Mutating a minibinder against a clostridial acetyltransferase

The target is an acetyltransferase from Clostridia, possibly one domain of it: MVLTPPVYFDHGDRISFGKHFYANTDLTILDENYVTFGDNVFLAPHVSIYTAGHPIDKDVRNLELEYAKAVTIGDNVWIGGNVVINPGVTIGSDVVIDSGSVVVKDIPSHVVAGGNPCHVIRQITDKDKNNWHTQLKEYEDDIEK

The starting design is a 72-residue minibinder: MEELILQFPGGEIVMNYDPDDVEGAEIDVKFKSLSDGRKALVWLKKLARQFKSYQKLLNHMVKALEEYLAAN

The predicted pose of the binder on its target:
């Protein structure tokens, strides 16, 4: 696990990390409920994960009530910078979340997603695999000289 | 064995530990300057207070960084 302080955890006892977890600077987790990361999760700078919220109804909210809903993130997920993940969201596996996104609903596996509100932009496919394996080979050929 | 790495400006702290025997952890401290190490200690202590699940591991890192700073 790699962390890059500053980091803020509200409780610090309700977060589960998979293997090879990496977070760049300024990670914030409000873990009023559980936050679970799978394996190979990479967080860019300034990612915020909230498990707590307040009722939308003003009269209920003014009773100083909170709710807490768990957040789950699967395996092989890259979360861009300045992404906010809201309470109760499940993000699947093999997912890229574009920088600046606000995730308010579940994100399926094998997608690139982004925006506010965050939505599926496209599927991750063998075209992506082939493109990046070609770039990897070009890089490897370059450094061998 | 598990690995915990904290990356700071000017250096890092790498801890290799067995989850079933955290007292036997190996901790490597590297900083370009003592000033960078002292700044990192401030953040490490803050993290040790708030990251309760890892607090014992992080307190071992605090001691290791304090020893590094005292020896150099």
């Amino acid at each position: 696990m790699v962390l890059t302080p500053p980091v803020y955890f509200d409780h610090g006892d309700r977060i589960s990390f998979g293997k090879h977890f990496y977070a760049n600077t300024d990670l914030t987790i409000l873990d009023e409920n559980y936050v679970t990361f799978g394996d190979n999760v990479f967080l860019a700078p300034h990612v915020s994960i909230y498990t707590a919220g307040h009722p939308i109804d003003k009269d209920v909210r003014n009773l100083e009530l909170e709710y807490a809903k768990a957040v789950t993130i699967g395996d092989n997920v890259w979360i861009g910078g300045n992404v906010v993940i809201n309470p109760g969201v499940t993000i699947g596996s093999d997912v890229v979340i574009d920088s600046g996104s606000v995730v308010v609903k579940d994100i399926p596996s094998h997608v690139v997603a982004g925006g506010n509100p965050c939505h599926v932009i496209r599927q991750i496919t063998d075209k992506d695999k082939n493109n990046w394996h070609t770039q990897l080979k070009e890089y490897e050929d370059d450094i061998e000289k | 064995m598990e690995e915990l790495i904290l990356q700071f400006p000017g250096g890092e702290i790498v801890m290799n530990y067995d989850p079933d025997d955290v007292e036997g952890a190996e901790i490597d401290v590297k900083f370009k300057s003592l000033s960078d190490g002292r700044k990192a200690l401030v953040w490490l202590k803050k993290l040790a207070r708030q990251f309760k699940s890892y607090q014992k591991l992080l307190n071992h890192m605090v001691k290791a960084l304090e020893e590094y700073l005292a020896a150099n």

The site lies near the target's N-terminus. The binder's first strand pairs with the target's Met1 to Leu3, and its first helix lies along the target's Pro5 to Phe9. The binder loop after that helix reaches the target's His11, Gly12, Asp13 and Phe17.

All structures and binding changes here are computed by a model, and none is measured. Each trial mutates the working design, meaning the best binder so far, and is compared with it.

Q: What happens on changing lysine 39 to glutamate, in the binder's first helix?

A: Predicted binding is stronger, and the mutation joins the working design. Neither side chain holds a steady contact with the target, and nearby the binder's Trp43 stops touching the target's Pro5. The contacts do not explain the gain, though reversing the charge could act at a distance.

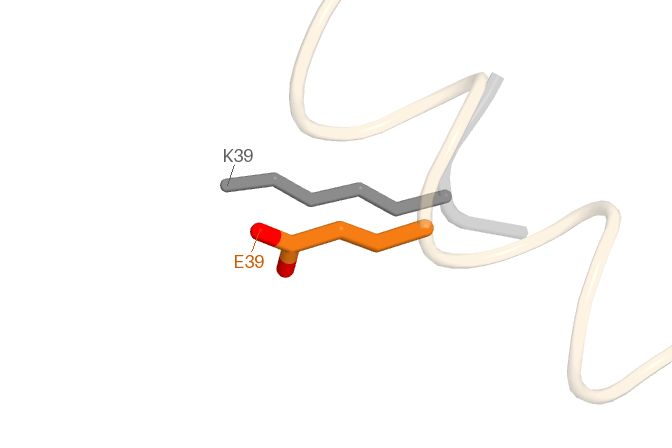
Lysine 39 to glutamate, with the old side chain gray and the new one orange; target residues, blue in these close-ups, are too distant to appear here. Only one of the repeated predictions is pictured each time, with dashes for its possible hydrogen bonds; some don't hold up in repeat predictions, and the text doesn't count them.

Q: How does phenylalanine 8 to leucine fare, in the first strand?

A: It brings a large predicted loss and is dropped. Both side chains rest against the target's Pro5. Proline rings stack well on aromatic faces, so leucine probably makes a poorer version of the same contact.

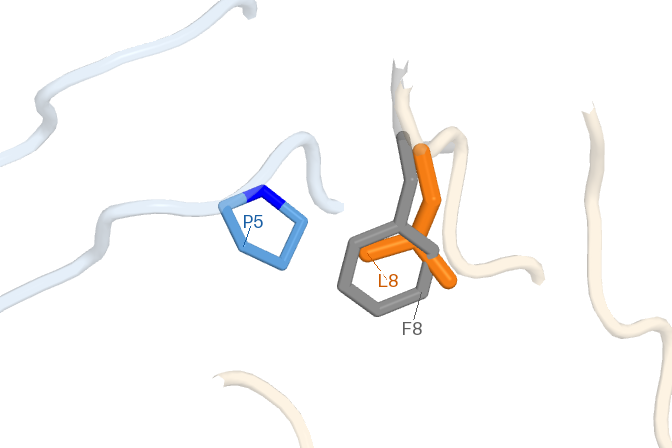
Phenylalanine 8 to leucine, beside the target's Pro5.

Q: What about lysine 46 to arginine, in the first helix?

A: Predicted binding is about the same, so Lys46 stays. The swap preserves the positive charge, and neither residue engages the target in a lasting way.

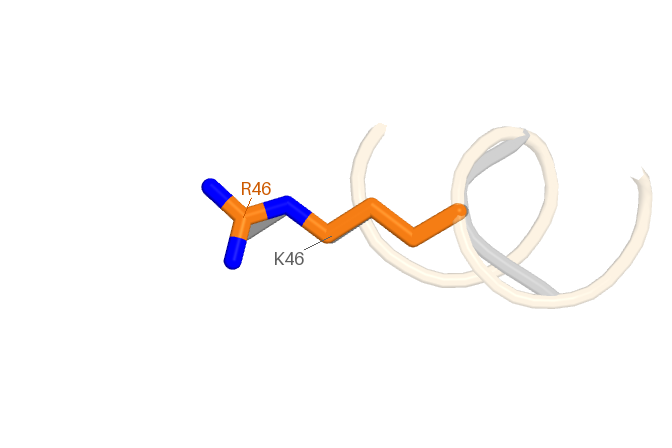
Lysine 46 to arginine, with no target residue near enough to draw.

Q: What does glutamate 3 to aspartate do in the first strand?

A: The mutation is predicted to be harmless, but offers no gain and is not kept. Either residue hydrogen bonds to the target's Met1 backbone to backbone, an interaction that a shorter side chain can leave intact.

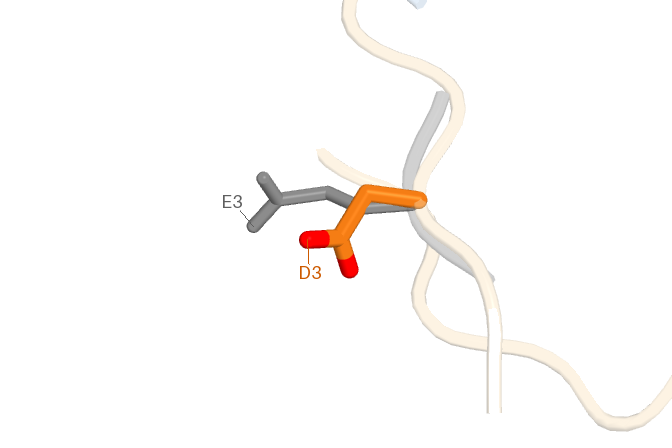
Glutamate 3 to aspartate, shown without any target residues.

Q: How does the design respond to tryptophan 43 to glutamate, in the first helix?

A: The variant outperforms the working design in silico and replaces it. Glu43 lies against the target's Pro6, as the tryptophan did, so the large ring seems unnecessary here. As at position 39, the binder becomes more negative, but the contacts do not establish why that would help.

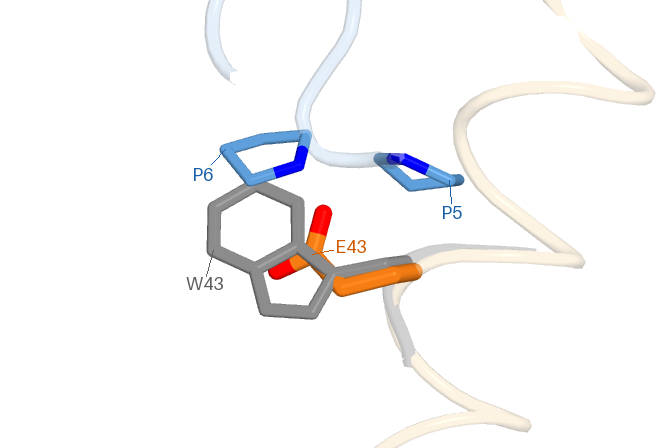
Tryptophan 43 to glutamate, near the target's Pro5 and Pro6.

Q: What follows from histidine 60 to arginine, in the second helix?

A: Predicted binding is weaker, and the working design keeps His60. Neither residue makes steady contact with the target, so the interface offers no direct explanation.

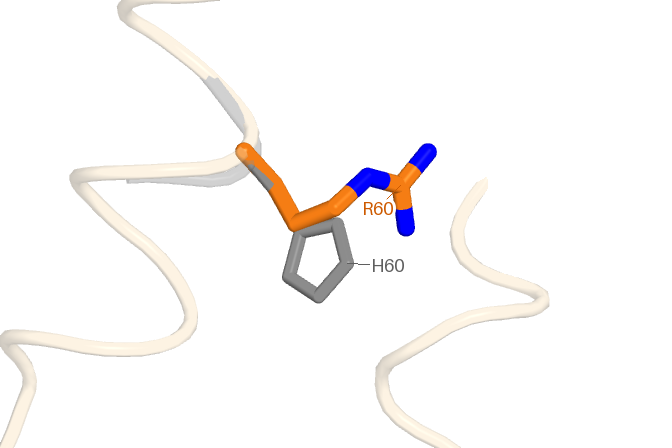
Histidine 60 to arginine, with no target residue in drawing range.

Q: And aspartate 36 to phenylalanine, in the first helix?

A: The prediction hardly moves, and Asp36 remains. Trading a small acid for an aromatic ring is chemically drastic, but neither settles against the target, which may be why it matters so little.

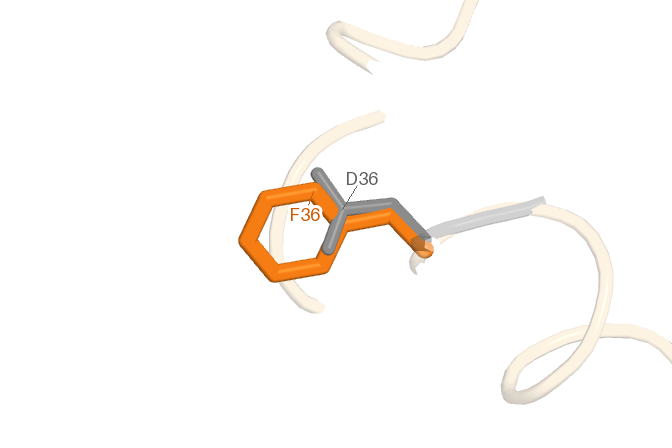
Aspartate 36 to phenylalanine, with no target residue close by.

Q: What happens when histidine 60 to arginine is paired with methionine 61 to alanine?

A: The pair is predicted to stabilize the complex, and both mutations are carried forward. These second-helix positions have no steady target contact before or after, but the binder's Leu4 now also packs against the target's Leu3. Since Arg60 alone was a predicted loss, Ala61 appears to make the difference, by itself or together with the arginine. A smaller side chain may let the binder's fold settle differently.

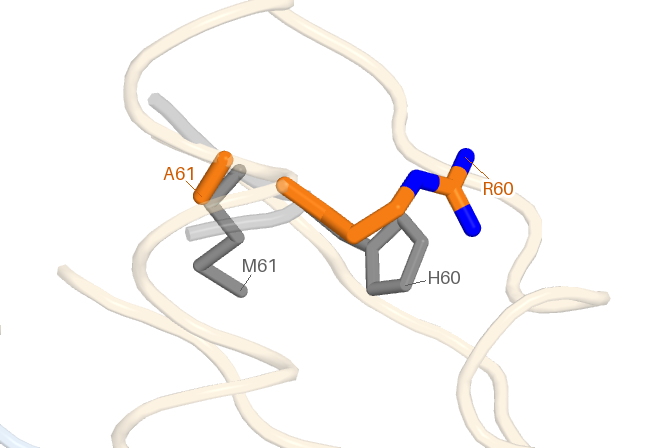
Histidine 60 to arginine and methionine 61 to alanine, with no target residue near enough to show.

Q: What comes of leucine 6 to phenylalanine, in the first strand, together with phenylalanine 51 to tyrosine, in the loop?

A: Predicted binding is far weaker, and both are discarded. In the working design, Leu6 touches the target's Leu3, while Phe51 nestles among the target's Leu3, Phe9, Gly12 and Phe17. The model cannot place the variant with confidence, so its contacts are unknown. Both mutations add bulk around one hydrophobic patch, but this trial cannot separate their effects.

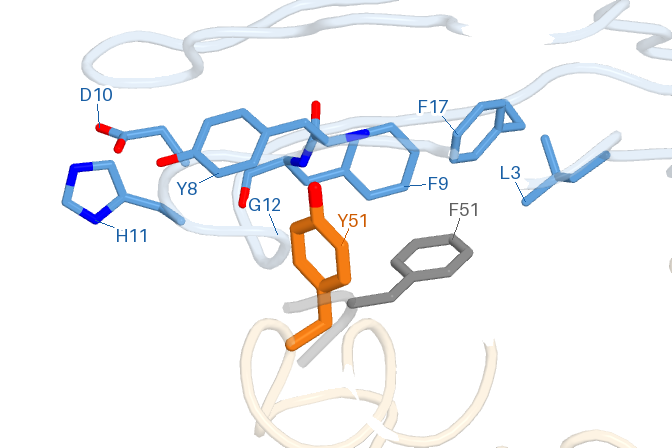
Phenylalanine 51 to tyrosine, overlaid on the earlier pose, with the target's Leu3, Tyr8 to Gly12, and Phe17.

Q: What is the effect of arginine 60 to tyrosine, in the second helix?

A: It is neutral in silico, and Arg60 is retained. Tyrosine, like arginine, finds no regular partner on the target. With Ala61 present, the prediction does not seem to depend on a positive charge here.

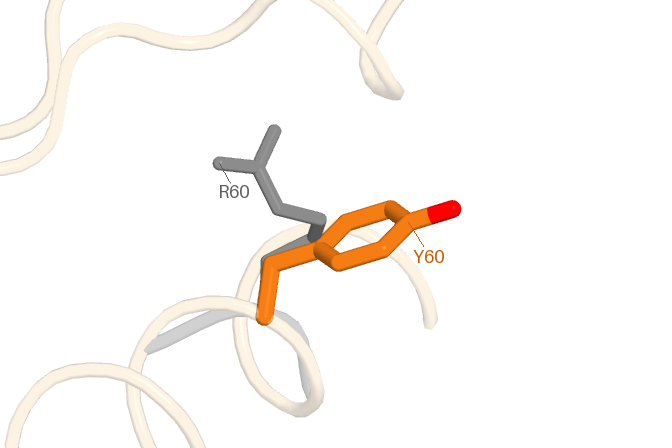
Arginine 60 to tyrosine, with the target too far away to draw.

Q: How does phenylalanine 51 to tyrosine do on its own?

A: It is predicted to be very harmful, so Phe51 stays. The tyrosine still meets the target's Leu3, Phe9 and Phe17, but loses Gly12 and touches Met1. Its added hydroxyl probably suits these greasy surroundings poorly and shifts the ring. This mutation could be enough to account for the earlier loss alongside Phe6.

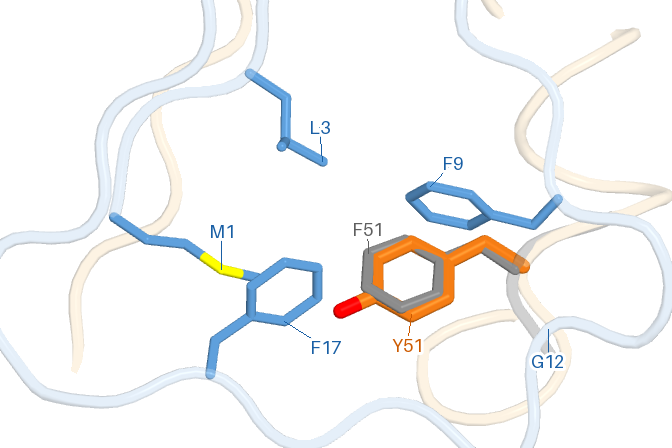
Phenylalanine 51 to tyrosine, among the target's Met1, Leu3, Phe9, Gly12 and Phe17.

Q: What about phenylalanine 8 to isoleucine, in the first strand?

A: This variant underperforms in silico and is set aside. Isoleucine keeps the contact with the target's Pro5 and costs less than leucine did, perhaps because its branched shape suits a strand. Both aliphatic replacements fall short, which suggests that the aromatic face matters.

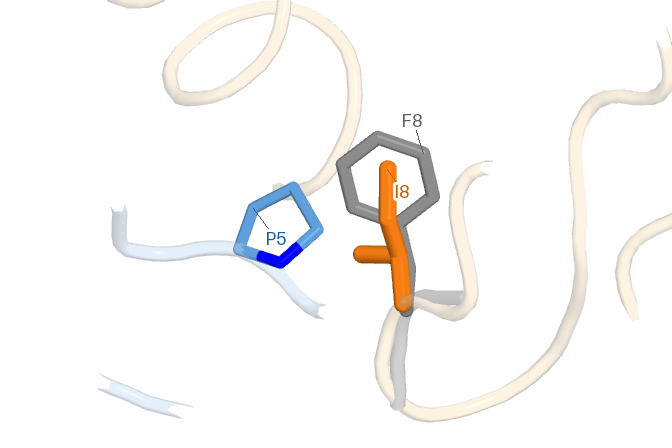
Phenylalanine 8 to isoleucine, next to the target's Pro5.

Q: What do phenylalanine 51 to isoleucine and serine 53 to glutamine do together in the loop?

A: They are predicted to destabilize the complex severely, and neither is kept. Ser53 ordinarily hydrogen bonds to the backbone of the target's Gly12 through both its own backbone and its side chain. The variant has no reliable modelled position. Isoleucine may underfill the space Phe51 occupied, and glutamine may be too long to replace serine, but the loss cannot be assigned to either.

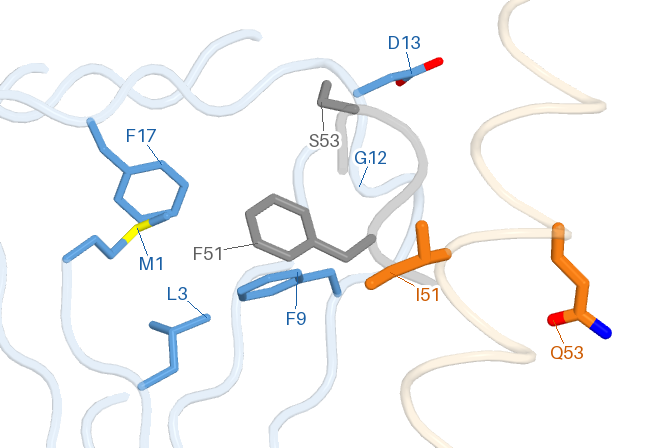
Phenylalanine 51 to isoleucine and serine 53 to glutamine, laid onto the earlier pose, with the target's Met1, Leu3, Phe9, Gly12, Asp13 and Phe17.

Q: How does tyrosine 54 to glycine fare, in the same loop?

A: The result is a predicted loss, and Tyr54 is kept. Its ring lies against the target's Met1, and glycine gives up that contact. The missing packing is a likely cause, and glycine may also loosen the loop.

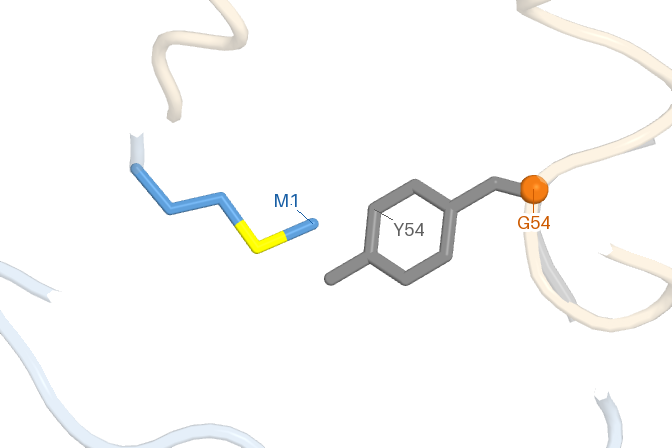
Tyrosine 54 to glycine, beside the target's Met1.

Q: What happens with glutamine 7 to proline, in the first strand, plus phenylalanine 51 to arginine?

A: The variant underperforms by a wide margin in silico and is dropped. Gln7 had touched the target's Val2 and shared a backbone hydrogen bond with the target's Leu3; the new arrangement is too uncertain to read. Proline lacks the amide hydrogen used in strand pairing, and arginine brings charge to a hydrophobic patch. Either could be responsible.

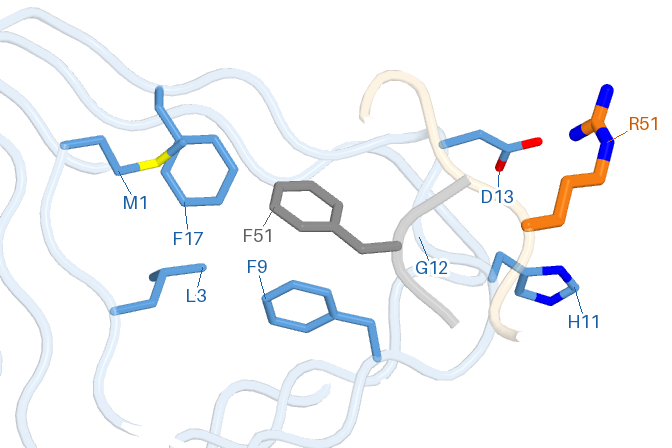
Phenylalanine 51 to arginine, superposed on the earlier pose, with the target's Met1, Leu3, Phe9, His11 to Asp13, and Phe17.

Q: What does serine 53 to threonine do in the loop?

A: Predicted binding is much weaker, so the serine stays. Threonine retains a hydroxyl that could in principle bond to the target's Gly12, yet the model finds no convincing placement for the variant. The extra methyl group may crowd this close approach or disfavor the loop's shape.

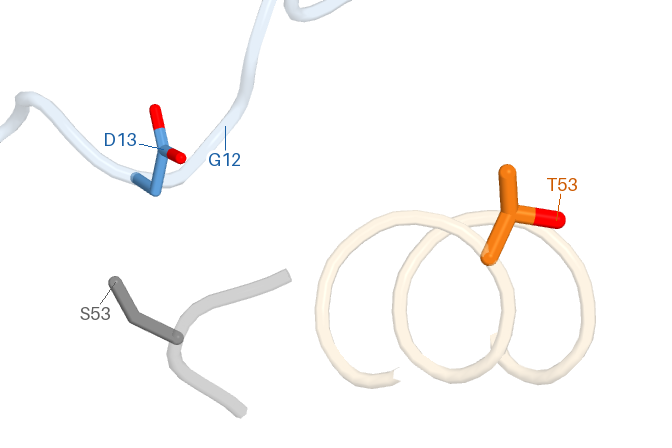
Serine 53 to threonine, set onto the earlier pose, by the target's Gly12 and Asp13.

Q: What about isoleucine 5 to phenylalanine, in the first strand, with lysine 52 to glutamate, in the loop?

A: Together they give a large predicted loss, and the working design stands. Ile5 pairs with the backbone of the target's Met1 and Leu3 and rests on its Val2. Lys52 lies against the target's His11 and Asp13, with a backbone bond to its Gly12. How the variant sits is unresolved. Phenylalanine might disturb the strand, or glutamate might repel Asp13, and the trial does not distinguish these possibilities.

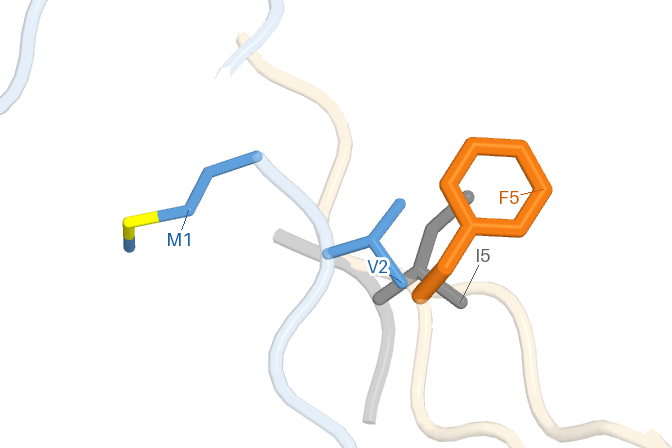
Isoleucine 5 to phenylalanine, near the target's Met1 and Val2.

Q: How does lysine 52 to leucine fare?

A: It is predicted to be highly harmful and is not adopted. With no dependable model of this complex, the lysine's old contacts are the only guide. Leucine is branched and uncharged, so it probably suits the target's polar His11 and acidic Asp13 less well than a flexible, positive side chain.

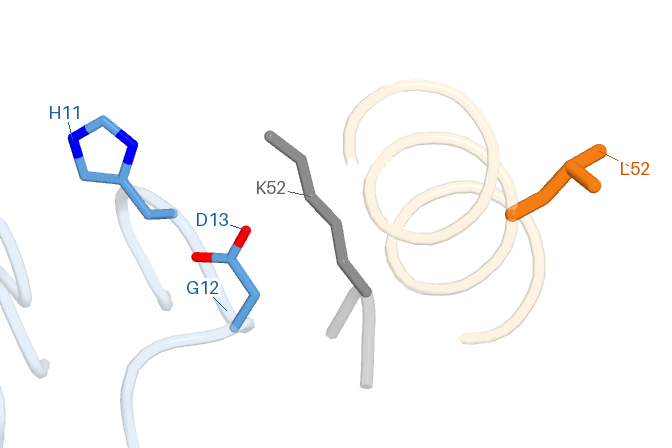
Lysine 52 to leucine, placed on the earlier pose, with the target's His11, Gly12 and Asp13.

The best design overall carries lysine 39 to glutamate, tryptophan 43 to glutamate, histidine 60 to arginine and methionine 61 to alanine: MEELILQFPGGEIVMNYDPDDVEGAEIDVKFKSLSDGREALVELKKLARQFKSYQKLLNRAVKALEEYLAAN

Its predicted binding is far stronger than the starting design's, and its interface is modelled with confidence.

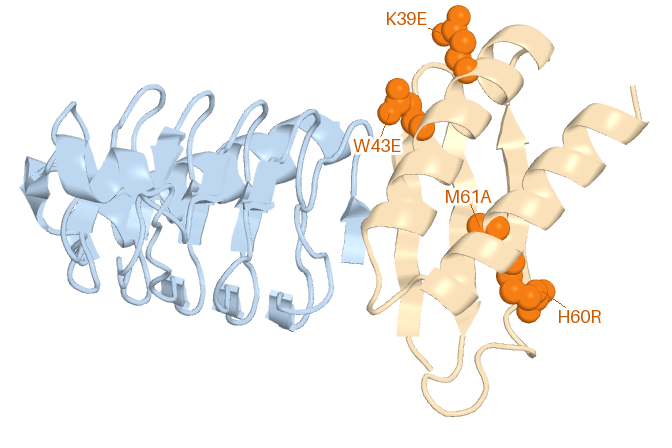
The final complex, with the target pale blue, the binder pale orange and the changed side chains as orange spheres.

Q: What does this target want from a binder?

A: The predictions favor a strand that pairs with the target's Met1 to Leu3, using the backbone of binder residues 3, 5 and 7, followed by an aromatic ring at position 8 against the target's Pro5. In the modelled helix, the binder's Leu47 covers the target's Val7 and Phe9, and its Gln50 bonds to the backbone of Phe9, though neither was varied.

The binder's loop appears especially demanding. The predictions favor phenylalanine at 51 for the target's hydrophobic patch, lysine at 52 beside its Asp13, a small serine at 53 against its Gly12, and tyrosine at 54 over its Met1. They argue against aliphatic residues at 8, a hydroxyl on the ring at 51, leucine at 52, extra bulk at 53 and glycine at 54. The predicted gains come from the edge of the interface or beyond it: glutamates at 39 and 43, and alanine at 61 in combination with arginine at 60.